# Fitting a minibinder to a mixed nonpolar and charged site

A nonpolar patch bordered by charges poses a chemical problem: a binder must cover the oily groups without stranding the charged ones away from water. The target here, a bacterial carboxymuconolactone decarboxylase-like domain-containing protein, presents such a site to a helical minibinder of 66 residues. All structures and binding outcomes below are computational estimates, and none has been measured.

Target sequence: MLTYKIYNEETAPEYAKETLKGYTKKYGFIPNVMGVAAESQAALETYTNAVEVLGNSTLTPAEQQVLYLTVSYENECKYCVAAHTTVGKMFEVNDEVLNDLRNGKEVKDSKLNELIKFTRLVVKNRGRVNAEQVNAFIEAGYSKGNIFDVITVVATKTISNYINHIVETPVDNAFEANLWQGK

Starting binder: SMTPAELKAEAERLKKAVEALIPGTLAKLRSLFKSAQKILREGSGDTFDQAMRSAFEIDMLVNKAK

Co-folded model of the target and the binder:
């Protein structure tokens, strides 16, 4: 039976040490999913870089957290729902929105709801969205670039969501207040 | 030295004193969390990282105090 290590800065492969030190610097700890992901240079670096470059998006930090939580809900990742609920609060996503997302509901803010609806369609339909659905997203005030930002988030969260499915990654102490039992 | 009865009584008194501080401490922790949120919204570099670390610490303290 395969077992999975949760690497730290000292036990990690050399290619991962600097990246894991970066997580300790930014968060004060290495999220368990990143410690696990360090088994693969491609997984660790692709996820880490994708989150970093998404910082240049016109999607706000709050909107990005909403997307991370939305995709993680759709992919049924308990670890990531707990993590992004916790981090969403830090970027001022209000508790009502977080609760709606954790229950698969629509949110009251109409523009934010259009971002969530489009993202759900992309995940559920494996990127197959029609012109009317794309137009609704654009009409809500998002750009063509934001369409590809949503795809980028979906791809990025698929890395962590699927790692967590295979590994059954334990939830960090920092996220335990926001455990999620699933859909 | 304390008797077992005196130890129990002092522990209960200290428990009540701690409990009386919880509402005010929670209010201060929540105010500090809002300060961290503002820095995360506006900051970058080392300031952002420090605010992120502080936000995790404050959030965990709030959850323990509940």
């Amino acid at each position: 039976m395969l077992t999975y290590k949760i690497y730290n800065e000292e036990t990690a492969p050399e290619y991962a040490k600097e990246t894991l030190k970066g997580y300790t610097k930014k968060y004060g700890f290495i999220p368990n999913v990143m410690g696990v992901a360090a088994e693969s240079q491609a997984a660790l670096e692709t996820y880490t870089n994708a989150v970093e470059v998404l910082g240049n998006s016109t999607l706000t930090p709050a909107e990005q957290q909403v997307l991370y939580l939305t995709v993680s809900y759709e992919n049924e990742c308990k670890y990531c729902v707990a993590a992004h609920t916790t981090v969403g609060k830090m970027f001022e996503v209000n508790d009502e929105v977080l609760n709606d997302l954790r229950n698969g509901k629509e949110v009251k803010d109409s523009k934010l709801n259009e971002l969530i609806k489009f993202t759900r369609l992309v995940v559920k339909n494996r990127g197959r969205v029609n012109a009317e659905q794309v137009n609704a997203f654009i009409e809500a005030g998002y750009s063509k670039g934001n369409i590809f930002d949503v795809i980028t988030v979906v791809a990025t969260k698929t890395i962590s969501n699927y790692i967590n499915h295979i590994v059954e990654t334990p939830v960090d102490n920092a996220f335990e207040a926001n455990l999620w039992q699933g859909k | 030295s304390m008797t077992p009865a005196e130890l129990k009584a002092e522990a209960e008194r200290l428990k009540k004193a701690v409990e009386a501080l919880i509402p005010g401490t929670l209010a201060k922790l929540r105010s500090l969390f809002k300060s961290a949120q503002k820095i995360l919204r506006e900051g970058s570099g080392d300031t952002f990282d420090q605010a992120m670390r502080s936000a995790f610490e404050i959030d965990m303290l709030v959850n323990k105090a509940k």

The target's Tyr27, Phe29, Val87, Met90, Phe91, Ala174 and Phe175 form the nonpolar patch, with Lys25 and Lys26 on one flank and Glu92 on another. The binder meets them with its second and third helices. Every edit is to the binder, and each variant is compared with the baseline, the best design so far.

## The central patch and the Glu92 flank

Is p.Gln37Arg/p.Gln50Glu/p.Phe56Ile a better binder than the starting design? Yes, it is predicted to be better, and it becomes the baseline. Arg37 gives up glutamine's hydrogen bond to the target's Lys89 backbone but still lies against Met90 and Glu92, whose negative charge may suit it. Ile56 keeps the target's Tyr27, Phe29 and Met90 while losing Val87, Ala174 and Phe175. Position 50 has no lasting contact either way. Elsewhere, binder Arg41, Asp59 and Met60 gain packing on target Glu92, Met90 and Asn173, respectively. No single edit can take the credit.

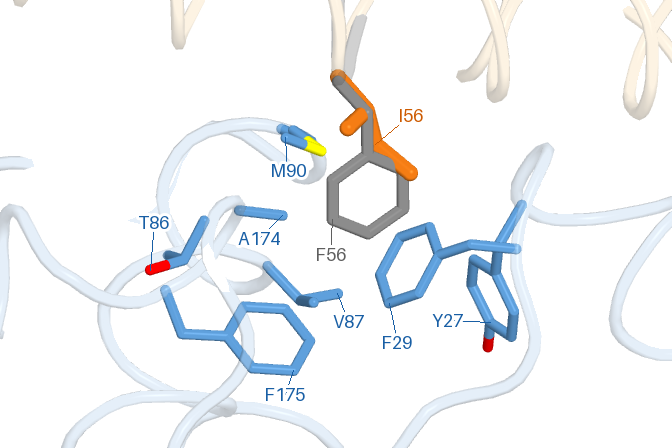
The p.Phe56Ile edit near target Tyr27, Phe29 and Met90, with the old side chain gray, the new one orange and target residues blue. Here and below, any dashes link polar atoms that lie close in one sampled model; the discussion ignores those that don't recur across predictions.

Would p.Glu19Lys/p.Thr25Ser/p.Arg41Lys be a stronger or a weaker candidate? Weaker, the prediction suggests. Lys41, on helix 2, keeps the salt bridge to target Glu92 but loses arginine's packing against it, perhaps because it lacks the broad, flat guanidinium group. Binder positions 19 and 25 make no steady target contact, though they could act through the fold.

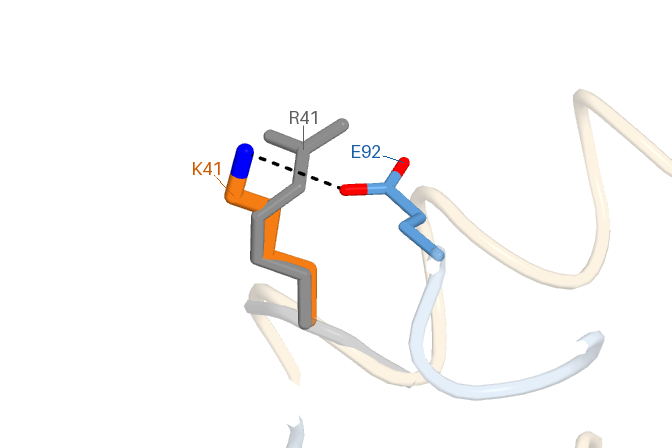
The p.Arg41Lys edit beside target Glu92.

Would passing over p.Arg37Tyr/p.Phe48Arg/p.Asp49Gln mean missing a better binder? No, predicted binding falls sharply. No reliable bound arrangement emerges, so only the old contacts can guide an explanation. Binder Phe48 rested on target Phe91, and Asp49 paired with target Lys25. Putting a positive charge on a nonpolar contact while neutralizing its acidic neighbor plausibly hurts, as may losing Arg37 beside target Glu92.

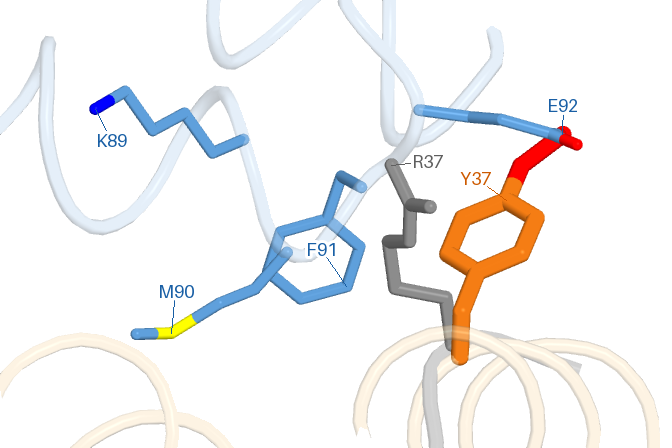
The p.Arg37Tyr edit near target Met90 and Glu92.

What does p.Arg41Tyr/p.Asp49Tyr/p.Met52Leu do to binding? It greatly reduces it in the model, which cannot place the binder with confidence. Tyrosines cannot replace the salt bridges to target Glu92 and Lys25. Branched leucine may also fit the target's Tyr27 and Phe91 less well than flexible methionine.

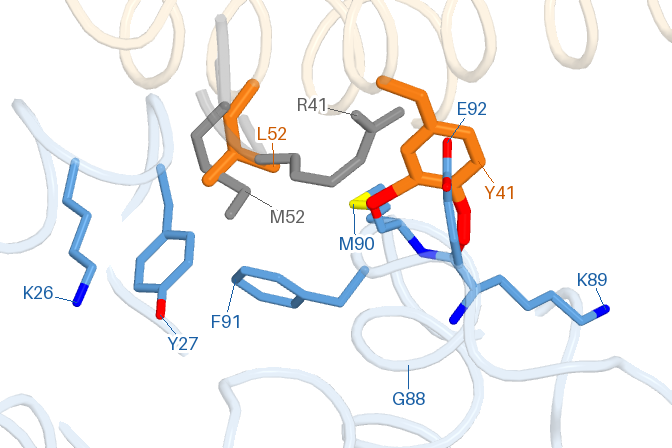
The p.Met52Leu and p.Arg41Tyr edits near target Tyr27, Phe91 and Glu92.

## The far end of helix 3 and its partners across the interface

Does p.Asp59Tyr/p.Ala65Lys improve on the baseline? No, it is predicted to bind far more poorly, and its position on the target is uncertain. Binder Asp59 lay against target Met90, where a bulky ring may not fit. Ala65 had no stable contact to lose.

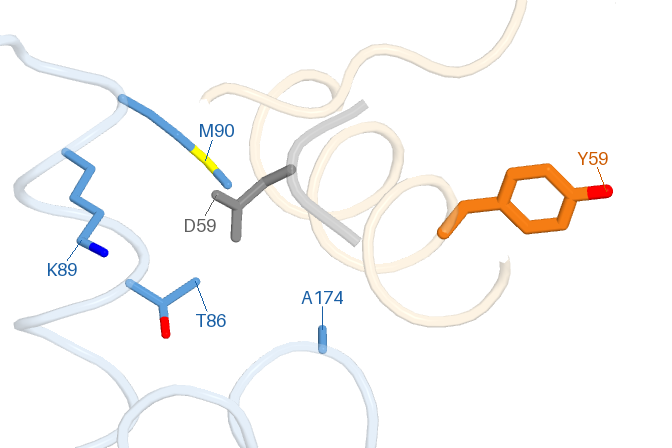
The p.Asp59Tyr edit near target Lys89 and Met90, with the variant laid onto the baseline's pose.

Is p.Arg41Lys/p.Val62Ile the stronger or the weaker candidate? Much weaker, by the computed estimate. Lys41 again retains the salt bridge to target Glu92 without the packing, while position 62 stays clear of the target. Both variants with this lysine point toward a preference for arginine, but the contacts do not explain the size of this drop.

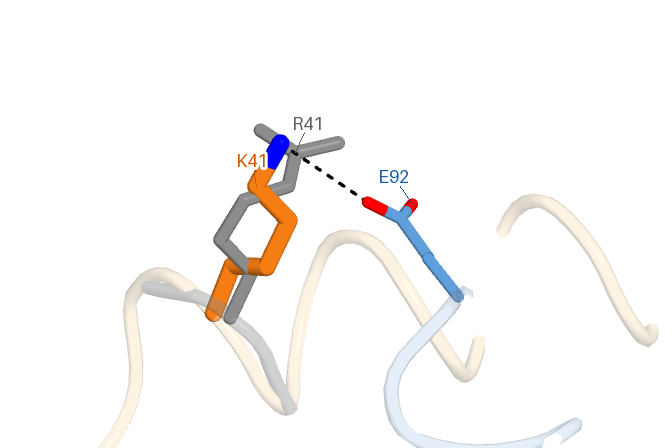
The p.Arg41Lys edit with target Glu92.

If p.Arg37Gln/p.Ile56Phe were set aside, would a better binder be lost? No, modelled binding declines. Gln37 recovers its hydrogen bond to the target's Lys89 backbone, and Phe56 again reaches Val87, Ala174 and Phe175. However, the added packing by binder Arg41, Asp59 and Met60 disappears. This variant is the starting design plus Glu50, so the baseline's advantage over it lies in Arg37, Ile56 or their combination.

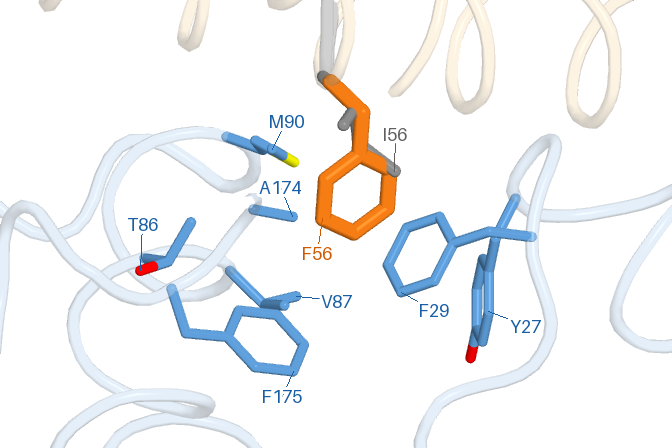
The p.Ile56Phe edit among target Tyr27, Phe29, Val87, Met90 and Phe175.

How does p.Arg41Phe/p.Asn63Ala affect binding? Predicted binding is greatly reduced, with no dependable model of the complex. Phenylalanine offers no charge to target Glu92, and alanine may be too short to reach target Ala177 as Asn63 did.

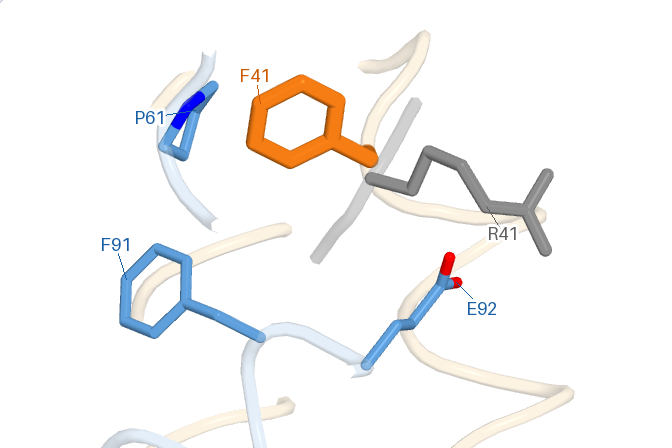
The p.Arg41Phe edit near target Phe91 and Glu92.

Is p.Arg41Lys/p.Ile56Tyr/p.Asn63Val better than the baseline? No, it is expected to be far poorer, and the model finds no convincing placement. Tyr56 would bring a hydroxyl into the target's nonpolar patch, where it may lack a hydrogen-bond partner. The variant also replaces Arg41 and puts valine, a poor helix former, at the contact with target Ala177.

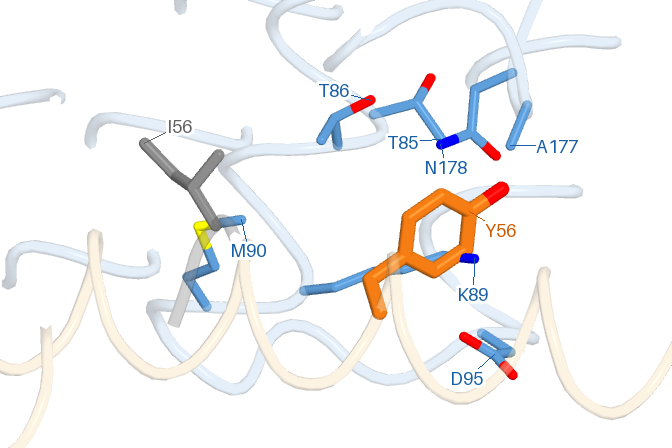
The p.Ile56Tyr edit near target Thr86, Lys89 and Met90, with the variant laid onto the baseline's pose.

## Around target Met90 and the lysine flank

Would p.Phe33Trp/p.Arg41Leu/p.Met60Leu bind more strongly or more weakly? Far more weakly, the calculation suggests, and how it would sit is unresolved. Leu41 cannot form the salt bridge to target Glu92. Tryptophan may crowd the target's Lys89 and Met90, where Phe33 rested, and leucine may miss Met60's contacts with target Asn173 and Ala174.

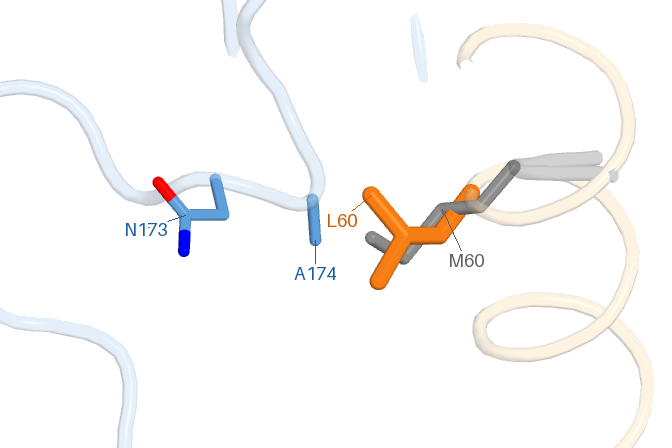
The p.Met60Leu edit beside target Asn173 and Ala174.

Would skipping p.Phe33Gln/p.Asp46Tyr mean overlooking a better binder? No, computed binding drops steeply and no trustworthy complex appears. Polar glutamine is probably a poorer cover than phenylalanine for target Met90 and the hydrocarbon stem of Lys89. Tyr46 also removes an acidic partner of target Lys25.

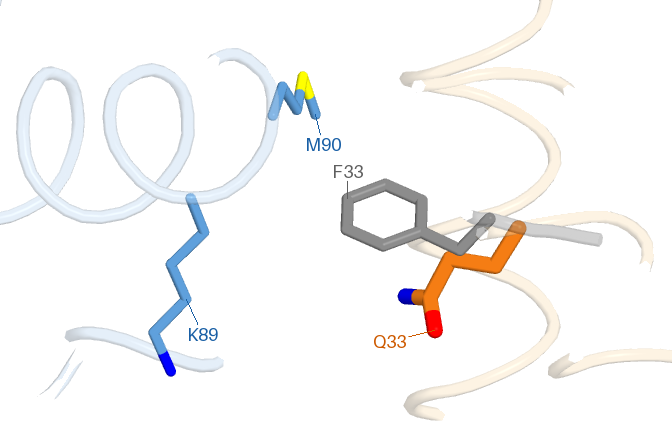
The p.Phe33Gln edit beside target Lys89 and Met90.

What follows for binding from p.Arg53Leu/p.Ile56Tyr/p.Asn63Leu? A large predicted loss, without a settled binding position. Binder Arg53 hydrogen-bonded to the target's Lys25 backbone and lay along Tyr27 and Gly28, and leucine's side chain cannot make such a bond. Tyr56 again comes with other edits, including one at the target Ala177 contact, so its own share is unknown.

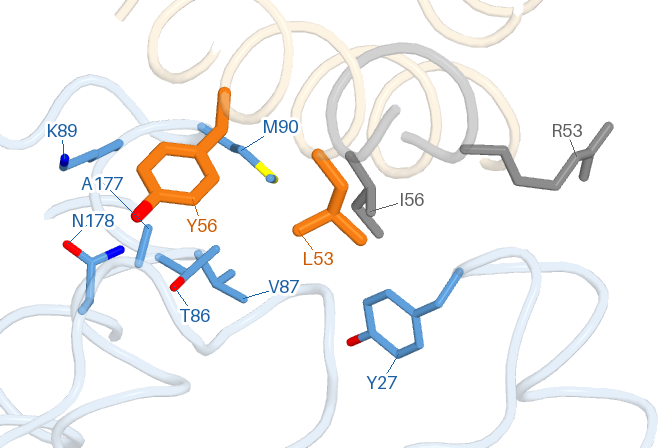
The p.Ile56Tyr and p.Arg53Leu edits near target Tyr27 and Met90, with the variant laid onto the baseline's pose.

Does p.Asp46Ser/p.Arg53His/p.Ile56Leu outdo the baseline? No, it is modelled as a much poorer binder. Ser46 loses the salt bridge to target Lys25, and binder Asp49 loses its bridge too. His53 still touches target Tyr27 and Gly28, but a backbone-to-backbone hydrogen bond with Lys26 replaces the bond to Lys25. Leu56 loses target Phe29 and binder Met60 loses Asn173, although Met52 gains Met90. The unpaired target Lys25 is a plausible part of the cost.

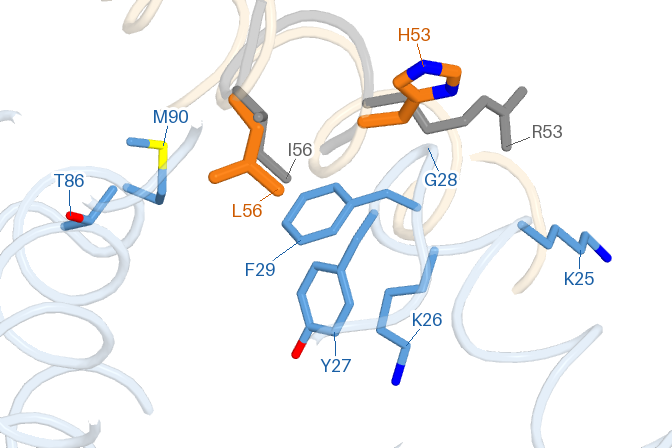
The p.Arg53His and p.Ile56Leu edits near target Lys26, Tyr27, Gly28 and Met90.

Is p.Leu40His/p.Phe48Gly/p.Ala55Ser a stronger or a weaker prospect? Far weaker in the prediction, which leaves its placement in doubt. Binder Leu40 and Ala55 bordered target Met90, and both become more polar. Gly48 removes the ring that covered target Phe91 and may loosen helix 3.

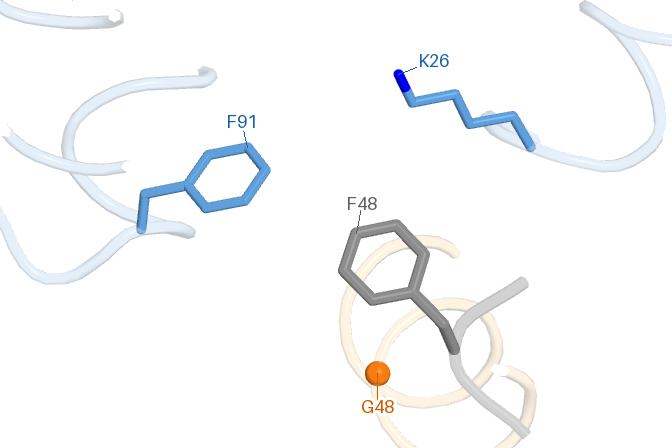
The p.Phe48Gly edit near target Lys26 and Phe91.

Would discarding p.Phe48Tyr/p.Asp49Asn/p.Ile56Lys cost a better binder? No, expected binding falls a long way, with no reliable fit to the target. Lys56 would put a charge against the target's Tyr27, Phe29 and Met90, probably at a high cost in lost hydration. Asn49 gives up the charge that paired with target Lys25, and Tyr48 adds a hydroxyl near Phe91.

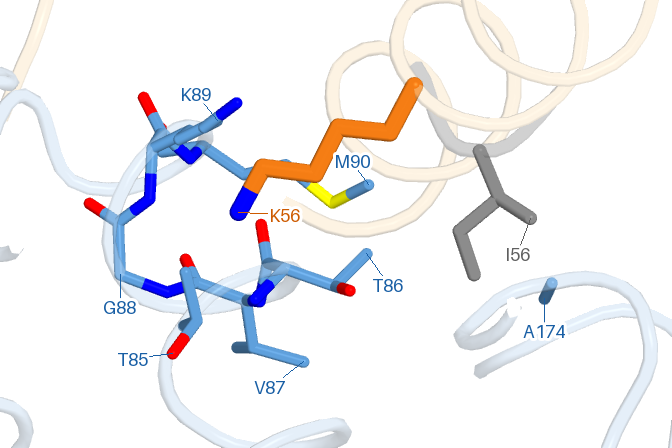
The p.Ile56Lys edit near target Val87 and Met90, with the variant laid onto the baseline's pose.

What is the consequence of p.Arg53Leu/p.Ala55Pro? Predicted binding is much reduced, and the bound arrangement is unclear. Proline lacks the backbone NH that a helix needs and may distort helix 3 where it meets target Met90. Leu53 again removes the side chain that bonded to the target's Lys25 backbone.

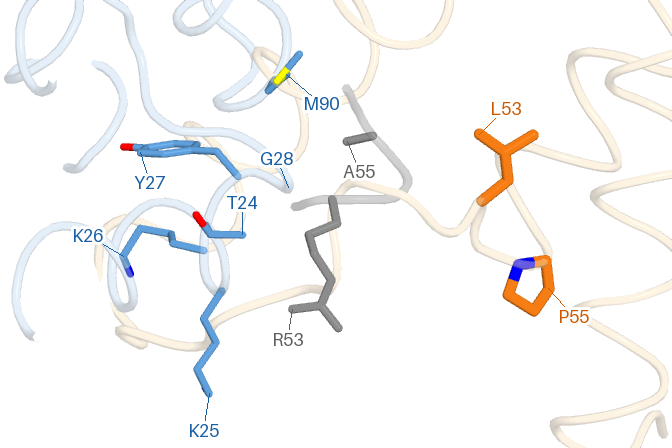
The p.Arg53Leu and p.Ala55Pro edits near target Lys25, Tyr27 and Met90, with the variant laid onto the baseline's pose.

## Position 56 and the binder's outer surface

Is p.Leu21Lys/p.Ile56Phe a better binder than the baseline? Yes, the prediction favors it, and it becomes the new baseline. Phe56 extends the contact beyond target Tyr27, Phe29 and Met90 to Val87, Ala174 and Phe175, while binder Asp59 loses its contact with Met90. Lys21 sits in a loop and, like the leucine, makes no steady target contact. Phe56 fared worse earlier alongside Gln37, so Arg37 may matter here, though Lys21 could contribute indirectly.

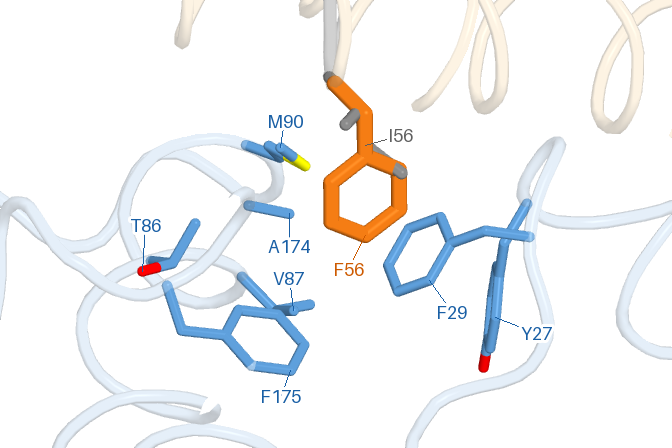
The p.Ile56Phe edit with target Tyr27, Val87, Met90, Ala174 and Phe175.

Would p.Pro4Glu/p.Ala9Lys/p.Phe56Ile be stronger or weaker? Weaker, according to the model, so the baseline stands. Ile56 gives up target Val87, Ala174 and Phe175, and binder Asp59 regains Met90. The two helix 1 positions make no lasting target contact, which makes the smaller side chain at 56 the likeliest cause, though it is not isolated.

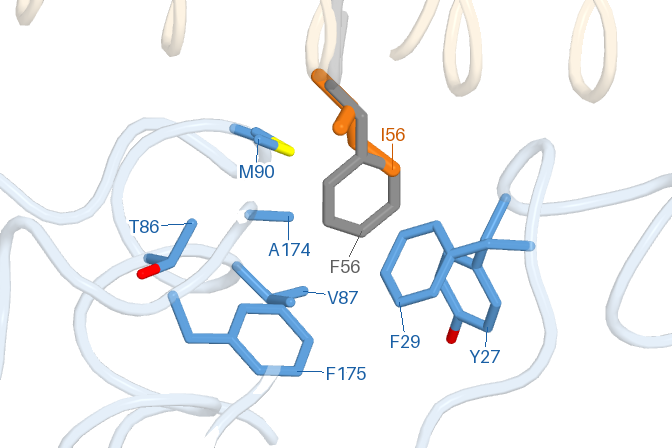
The p.Phe56Ile edit among target Tyr27, Phe29, Val87, Met90 and Phe175.

## What the target asks of a binder

The best design overall carries p.Leu21Lys/p.Gln37Arg/p.Gln50Glu relative to the start. It is predicted to bind far better than the starting design, with a confidently modelled interface. Of its three new residues, only Arg37 touches the target steadily.

Final binder: SMTPAELKAEAERLKKAVEAKIPGTLAKLRSLFKSARKILREGSGDTFDEAMRSAFEIDMLVNKAK

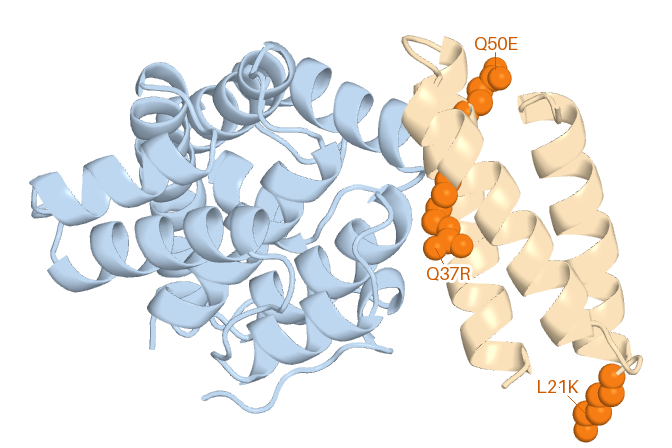
The whole final complex, with the target pale blue, the binder pale orange and side chains that differ from the start as orange spheres.

The predictions favor a nonpolar center. Binder Phe56 spans the target's patch, where isoleucine is workable but covers less. Phe33, Leu40, Met52 and Ala55 surround target Met90, and Phe48 joins Met52 on Phe91. Met60 and Asn63 extend the interface to target Asn173, Ala174 and Ala177.

On the flanks, they favor complementary charge: arginines at binder positions 37 and 41 beside target Glu92, aspartates at 46 and 49 facing the target's lysines, and Arg53 bonding to the Lys25 backbone. Every variant that replaces Arg41 fares worse, even with lysine.

The changes to avoid appear to be polar or charged groups in the center, loss of the flanking salt bridges, extra bulk at binder positions 33 and 59, and proline or glycine within helix 3. Because every variant combines edits, these preferences are inferences from the overall pattern.